# Design review: a minibinder against tyrosine decarboxylase

The target was tyrosine decarboxylase from Mesangiospermae.

Target sequence: MVMRLYGVENLQSYITKHIDLAKIFEEFVISDSRFEVVTPRNFSLVCFRLLPPPSDEDNGHKLNYDLMDYANSSGKIFICHTVLSGKLVLRFVVGAPLTEEHHIIAAWKLLQDEATKLLGNLSII

Starting binder sequence: SNMTLLEALKELIENGSDEEKAEAMDYFLALYQMFMYRKGNPSYIDFSDLSEEEKREELMDMLDDLEEEYGEEFDKYFGLNQ

Co-folded model of the target and the binder:
Amino acid sequence: MVMRLYGVENLQSYITKHIDLAKIFEEFVISDSRFEVVTPRNFSLVCFRLLPPPSDEDNGHKLNYDLMDYANSSGKIFICHTVLSGKLVLRFVVGAPLTEEHHIIAAWKLLQDEATKLLGNLSII
Amino acid sequence: SNMTLLEALKELIENGSDEEKAEAMDYFLALYQMFMYRKGNPSYIDFSDLSEEEKREELMDMLDDLEEEYGEEFDKYFGLNQ
């Protein structure tokens, strides 16, 4: 083929790939009981949070903000936050130009490891 | 290469199959929220009370506004290597 298709068909392929990557990330979150998916995935992003222990003073606000800060400082993933029903919620967005499945796997591992550290610091009772 | 990312998203949202429209709308909203967050204007948009047509109309308004104010920057930030 002498001419490559650029416009709509190439964009459809990228959209499908990024939606599939978001589904993979959502499945990872569901698989770990320390986390919850906060809203149904109606968009190409995943809304989730790390569940605070009962001793937590602010219903997981600092816990989740610190998790987000750690993840974003790594340069490997981008997470933004919002407040839903008084809870700080994290949003994972697949939109970096060259995101592949191995990037999602590595990002999830990073989040799990940091969650373990953060929860360990809080669970000393 | 003859379309910007925003122009291609408009085409899919307006003229795609039902599945293509839904996927493009979802993708645009994800990119929009990431972009606006980085611009210091975090937004959460709740479409739970809107019909599918109302959701499409709102997203097209958002897309047009974004294109007018930030179109070149948005395309540069998320542009496909094509």

All structures and outcomes described here were computed predictions, and none was tested experimentally.

## 1. Positions 27 and 78

With Y to R at position 27 and F to Y at position 78, the binder's predicted hold on the target loosened. Binder Y27 had lain against target L11, I15 and H18 and hydrogen-bonded to H18, while binder F78 only grazed target G95. The mutant could not be placed reliably. A charged arginine probably suited the largely nonpolar patch poorly, although that substitution was not tested alone.

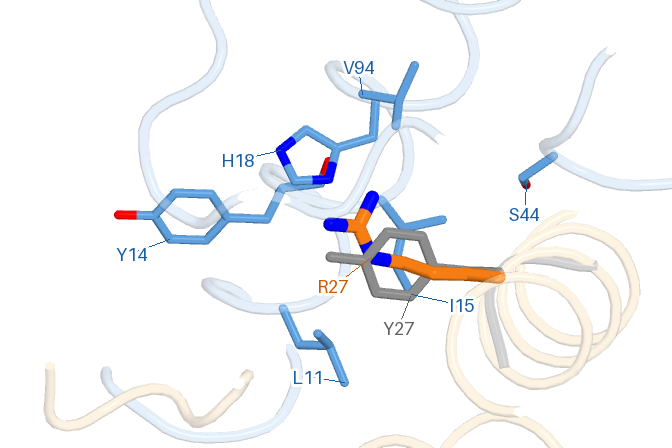
Y to R at position 27, overlaid on the parent's pose, with the old side chain gray, the new one orange and target residues, including L11, I15 and H18, blue. Throughout, dashed lines are the polar contacts of just the one model drawn; the text counts only contacts that most of the models share.

## 2. Positions 23, 27 and 82

E to W at position 23, Y to H at position 27 and Q to M at position 82 were flagged for a predicted affinity loss. Binder E23 had touched target I19, and binder Q82 had no lasting contact. No dependable pose emerged. Histidine may have been too short and polar to replace binder Y27, but the bulky tryptophan could also have been responsible.

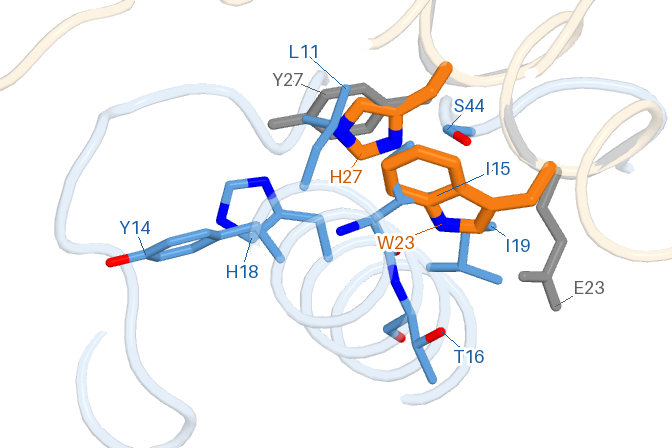
Y to H at position 27 and E to W at position 23, overlaid on the parent's pose near target L11, I15, H18 and I19.

## 3. Positions 23 and 26

The mutant with E to F at position 23 and D to T at position 26 was predicted to bind less tightly than the parent. Binder D26 had hydrogen-bonded to the backbone of target F43 and S44 and to the S44 side chain. Threonine may have failed to reproduce that arrangement, or phenylalanine may have crowded target I19; the pose was too uncertain to tell.

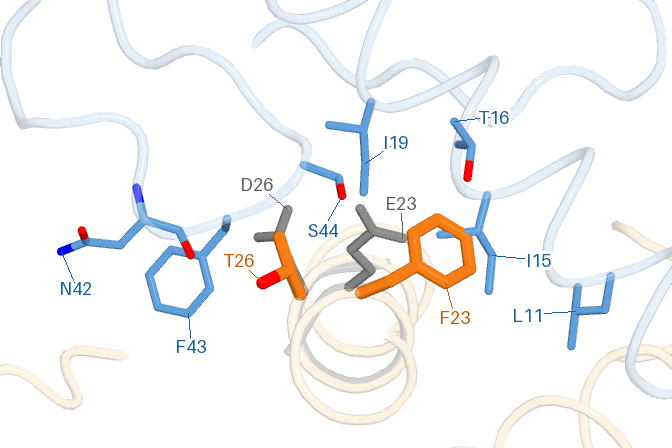
E to F at position 23 and D to T at position 26, overlaid on the parent's pose near target I19, F43 and S44.

## 4. Position 26

Binding was modelled for D to Q at position 26, which made little difference. Binder Q26 rested against target N42 and F43 without the aspartate's hydrogen bonds. Those bonds were apparently dispensable, or the longer side chain's packing made up for them. The starting design remained the parent.

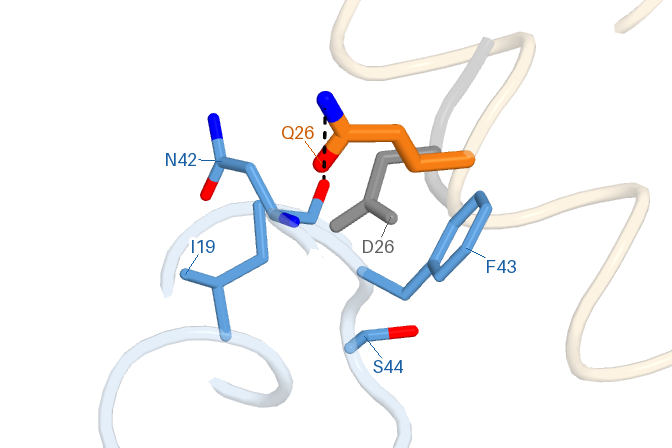
D to Q at position 26, beside target N42, F43 and S44.

## 5. Positions 12, 29 and 37

With L to D at position 12, L to K at position 29 and Y to R at position 37, the computed grip on the target weakened. Binder L12 had covered target V8 and L11, and binder L29 had met target F43. Binder Y37 had lain against target F78, C80 and H81, hydrogen-bonding to H81. The mutant had no trustworthy pose, plausibly because each substitution put a charge where nonpolar surfaces had met.

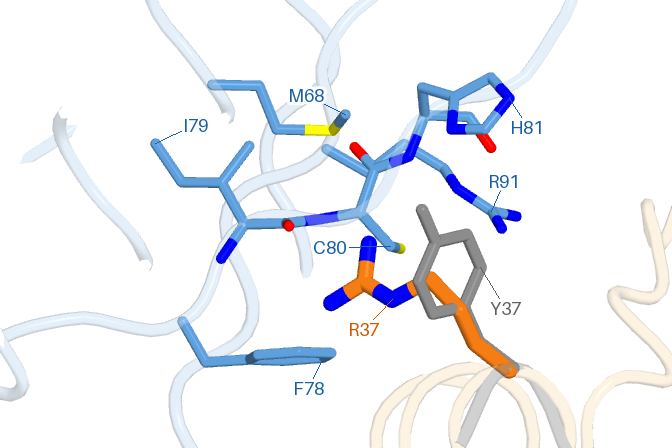
Y to R at position 37, overlaid on the parent's pose near target F78, C80 and H81.

## 6. Positions 3, 9 and 23

The flag on M to Y at position 3, L to Y at position 9 and E to G at position 23 was an expected drop in affinity. The original binder residues had touched target V8, L11 and I19, respectively, and the new contacts could not be assigned. The tyrosines may have been too bulky, and glycine may have destabilized the binder's second helix.

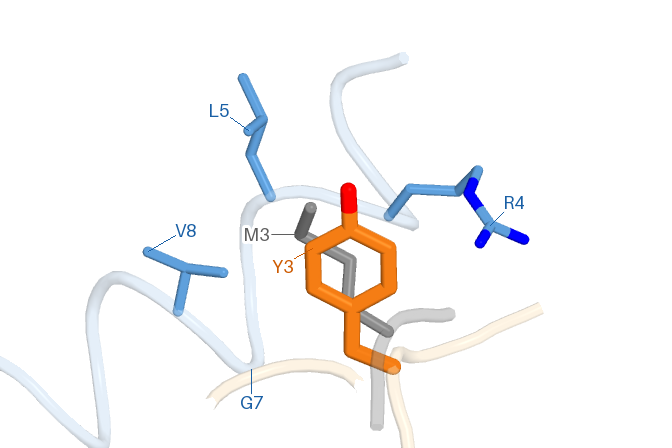
M to Y at position 3, near target R4, L5, G7 and V8.

## 7. Positions 5 and 30

The complex carrying L to I at position 5 and A to N at position 30 was predicted to be far tighter than the parent's. Binder A30, in the second helix, had scarcely reached target S44, L45 and V93. Asparagine pressed against target V93 and hydrogen-bonded to the backbone of target N42, while binder I5 kept the leucine's contact with target L11. Elsewhere, binder E23 gained contact with target I15, and binder D26 lost its bond to the target S44 backbone.

The asparagine seemed the likelier cause, since it filled space and supplied a polar partner for the target loop, but neither substitution was isolated. Both were carried forward.

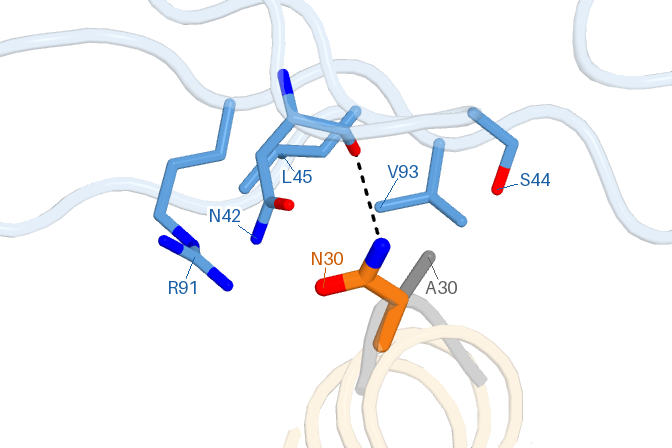
A to N at position 30, among target N42, S44, L45 and V93.

## 8. Positions 20 and 30

Binding was evaluated for E to Q at position 20 and N to Q at position 30, which together hurt predicted affinity. Binder E20 had formed a salt bridge with target R4 and a hydrogen bond with target Q12; neutral glutamine merely brushed Q12. Binder Q30 touched target L45 and V93 but bonded to target R91 instead of the N42 backbone. Either loss could have outweighed the gains, which included binder M3 meeting target R4 and binder E23 bonding to target Q12.

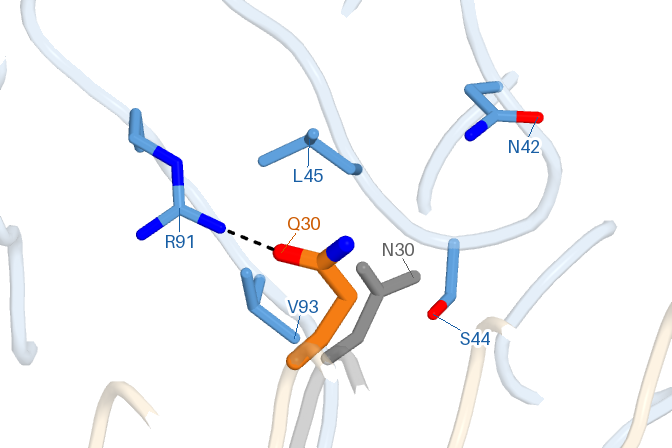
N to Q at position 30, near target N42, L45, R91 and V93.

## 9. Positions 8 and 16

With A to M at position 8 and G to F at position 16, the modelled hold loosened sharply. Binder A8, in the first helix, had sat against target V8 and L11, while binder G16, in a loop, had skimmed target V2. No reliable pose remained. Methionine may have overfilled a close fit, or the loop may have needed glycine's flexibility.

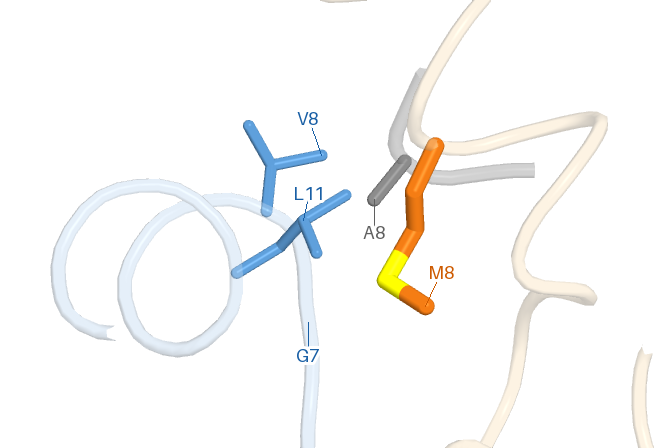
A to M at position 8, facing target G7, V8 and L11.

## 10. Positions 78 and 80

F to Y at position 78 and L to Y at position 80 were flagged for a predicted affinity gain. Binder position 78 touched target G95 before and after. In the binder's tail, L80 had contacted target G7, L11 and Y14, with its backbone bonded to target N10. Binder Y80 lay against target N10, L11 and Y14 and hydrogen-bonded to the G7 backbone, and binder M34 gained contact with target C80.

A ring tipped with a hydroxyl plausibly suited this partly polar helix surface, though the credit could not be divided. This mutant became the parent.

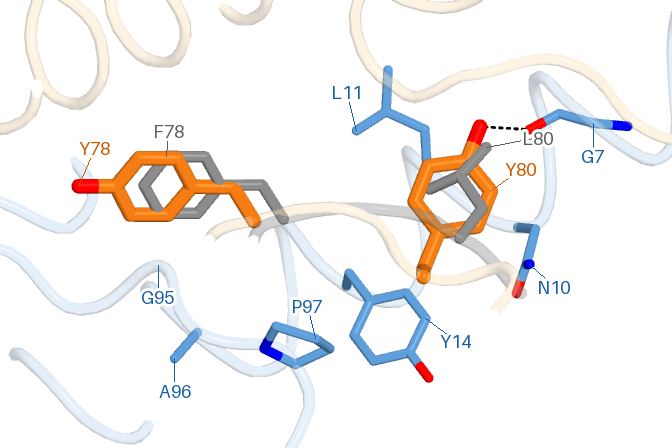
L to Y at position 80 and F to Y at position 78, near target G7, N10, L11, Y14 and G95.

## 11. Positions 11, 30 and 34

The mutant with E to Y at position 11, N to V at position 30 and M to L at position 34 was computed to bind far less tightly than the parent. Binder E11 had touched target V8, and binder M34 had nestled among target F78, C80 and V93. The new pose was unresolved. Valine's side chain could not replace the bond from binder N30 to the target N42 backbone, and branched leucine may have fitted less well than flexible methionine.

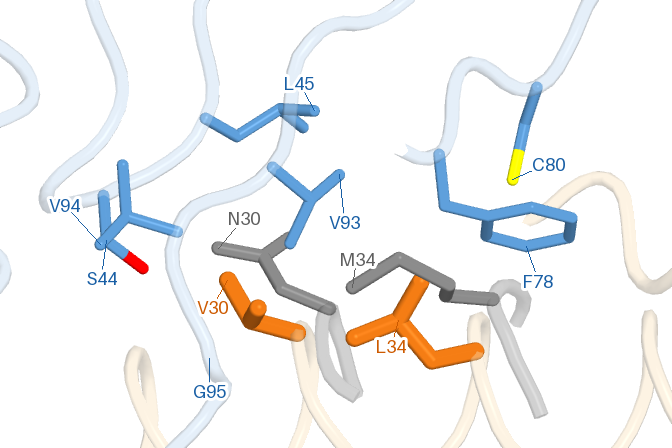
N to V at position 30 and M to L at position 34, near target L45, F78, C80 and V93.

## 12. Positions 11, 12 and 79

Binding was computed for E to K at position 11, L to M at position 12 and G to L at position 79, which together weakened it. Binder K11 still touched target V8, and binder M12 added target I15 to the leucine's contacts. Binder L79 made no lasting contact where glycine had grazed target P97.

The pose shifted, bringing binder E23 against target I19 and bonding binder D26 to target N42 and binder Y27 to the target G95 backbone. However, binder N30 lost both the target N42 backbone bond and its contact with target L45, and binder Y80 left target L11. Those losses apparently mattered more.

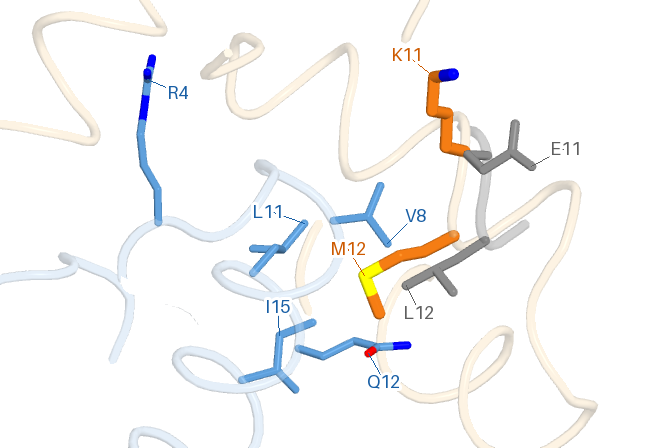
L to M at position 12 and E to K at position 11, beside target V8, L11, Q12 and I15.

## 13. Positions 1, 37 and 80

With S to Y at position 1, Y to L at position 37 and Y to S at position 80, the predicted hold became much weaker. Binder S1 had no regular partner, whereas binder Y37 and Y80 had each combined packing with a hydrogen bond, to target H81 and the target G7 backbone respectively. The mutant could not be positioned with confidence, most likely because one or both rings were missed.

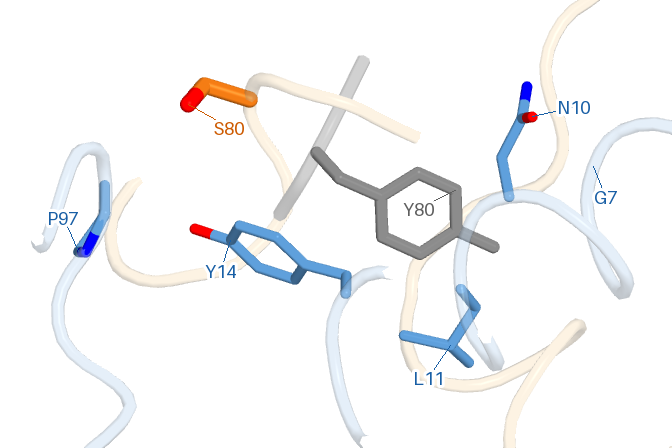
Y to S at position 80, near target G7, N10, L11 and Y14.

## 14. Positions 30 and 37

The flag on N to L at position 30 and Y to L at position 37 was a large predicted affinity loss. Leucine side chains could not supply the original hydrogen bonds to the target N42 backbone and target H81, and no credible pose was found. Hydrophobic bulk alone seemed insufficient at one or both positions.

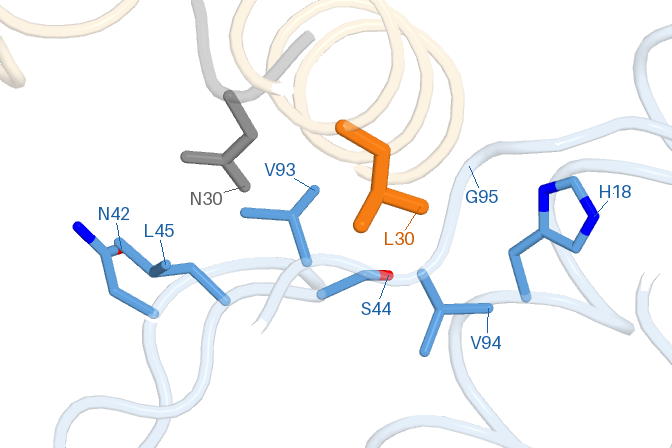
N to L at position 30, among target N42, S44, L45 and V93.

## 15. Position 26

The mutant with D to Q at position 26 was expected to bind more tightly than the parent. Binder D26 had by now touched only target F43. Glutamine reached target N42 as well, and binder N30 gained a hydrogen bond to target S44. The same substitution had been neutral in mutant 4, perhaps because the aspartate then had hydrogen bonds to lose and binder N30 was absent. This time it was kept.

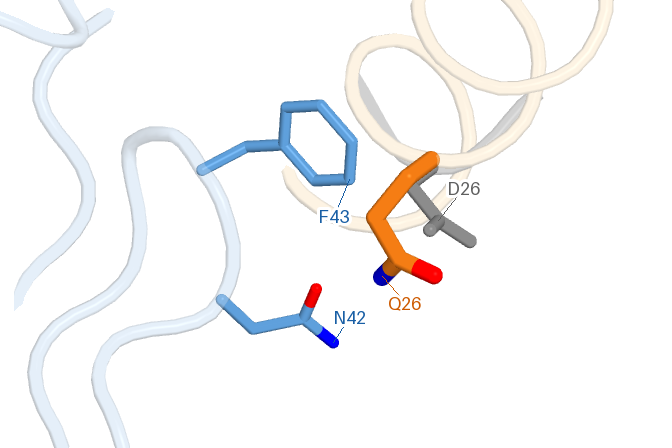
D to Q at position 26, beside target N42 and F43.

## 16. Positions 6, 33 and 44

Binding was evaluated for L to F at position 6, Q to M at position 33 and Y to N at position 44, which together improved predicted affinity. Binder Q33 had hydrogen-bonded to target R91; methionine instead lay against target L45 and R91. Binder Y44 had rested on target T82, whereas asparagine only brushed T82 and R91. Binder position 6 had no lasting target contact in either form. Binder M34 picked up target I79, and binder I5 lost target L11.

Better nonpolar packing around binder M33 was a plausible but untested explanation. All three substitutions passed into the parent.

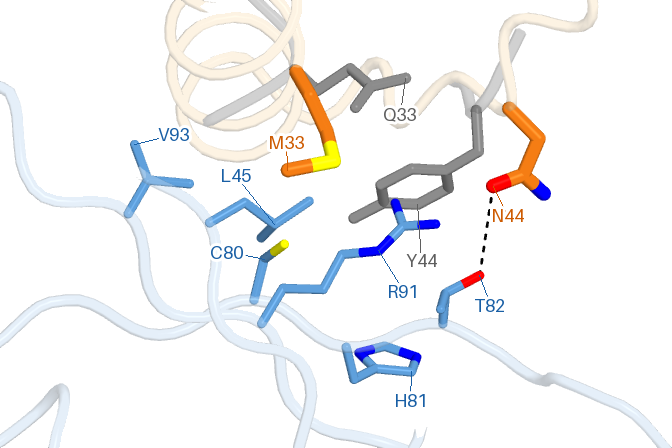
Q to M at position 33 and Y to N at position 44, near target L45, T82 and R91.

## 17. Positions 45 and 80

With I to V at position 45 and Y to L at position 80, the modelled hold was essentially unchanged. Neither residue at binder position 45 steadily engaged the target. Binder Y80 had touched target L11, Y14 and P97 but no longer bonded to the G7 backbone in this parent. Leucine retained target L11 and Y14, which was apparently enough. The parent was kept.

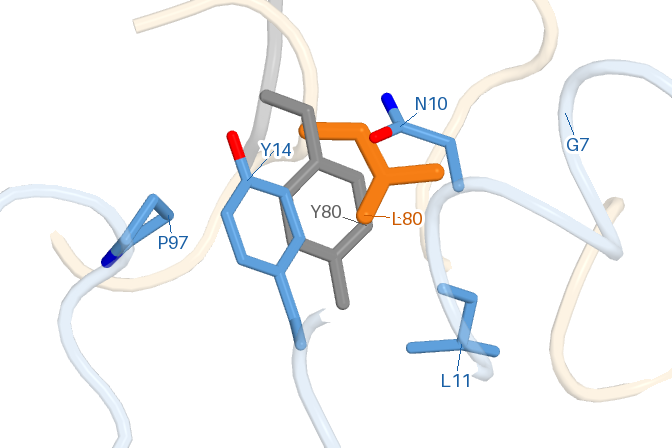
Y to L at position 80, near target L11, Y14 and P97.

## The final design

Mutant 16 was the best design, predicted to bind far better than the start and with a confidently modelled interface. Its new residues were I5, F6, Q26, N30, M33, N44, Y78 and Y80.

Final binder sequence: SNMTIFEALKELIENGSDEEKAEAMQYFLNLYMMFMYRKGNPSNIDFSDLSEEEKREELMDMLDDLEEEYGEEFDKYYGYNQ

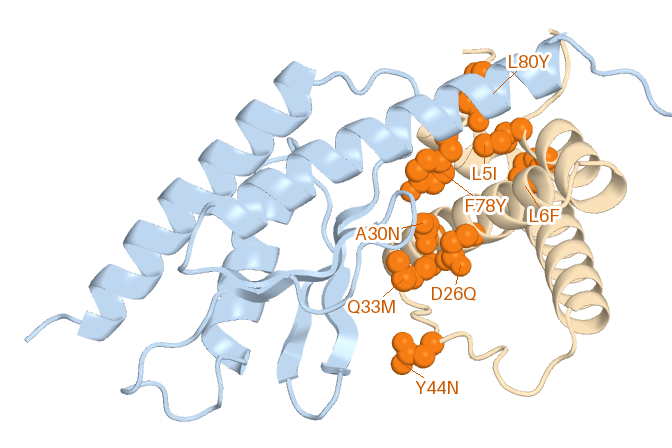
The whole final complex, with the target pale blue, the binder pale orange and side chains that differ from the start as orange spheres.

## What the predictions favored

The binder's second helix carried much of the interface. At position 30, the predictions favored asparagine, whose short amide bonded to the target N42 backbone and S44 while fitting against L45 and V93. Glutamine, valine and leucine there all appeared in poorer mutants, though always with other substitutions. Glutamine at position 26 helped in a parent containing N30. Flexible, nonpolar M33 and M34 covered the surface around target L45, F78 and V93. Tyrosines at binder positions 27 and 37 paired ring packing with hydrogen bonds to target H18 and H81, and acidic binder E20 complemented target R4.

Against target V8 and L11, the favored designs kept a small residue at binder position 8 and leucines at 9 and 12. Position 80 ultimately accepted either tyrosine or leucine against target L11 and Y14.

The predictions disfavored mutants that put charges on nonpolar contacts, enlarged the side chains facing target V8 and L11, replaced binder E23, Y27 or Y37, or lost the bond from binder N30 to the target backbone. Because these warnings all came from combined substitutions, they applied more firmly to the combinations than to any single position.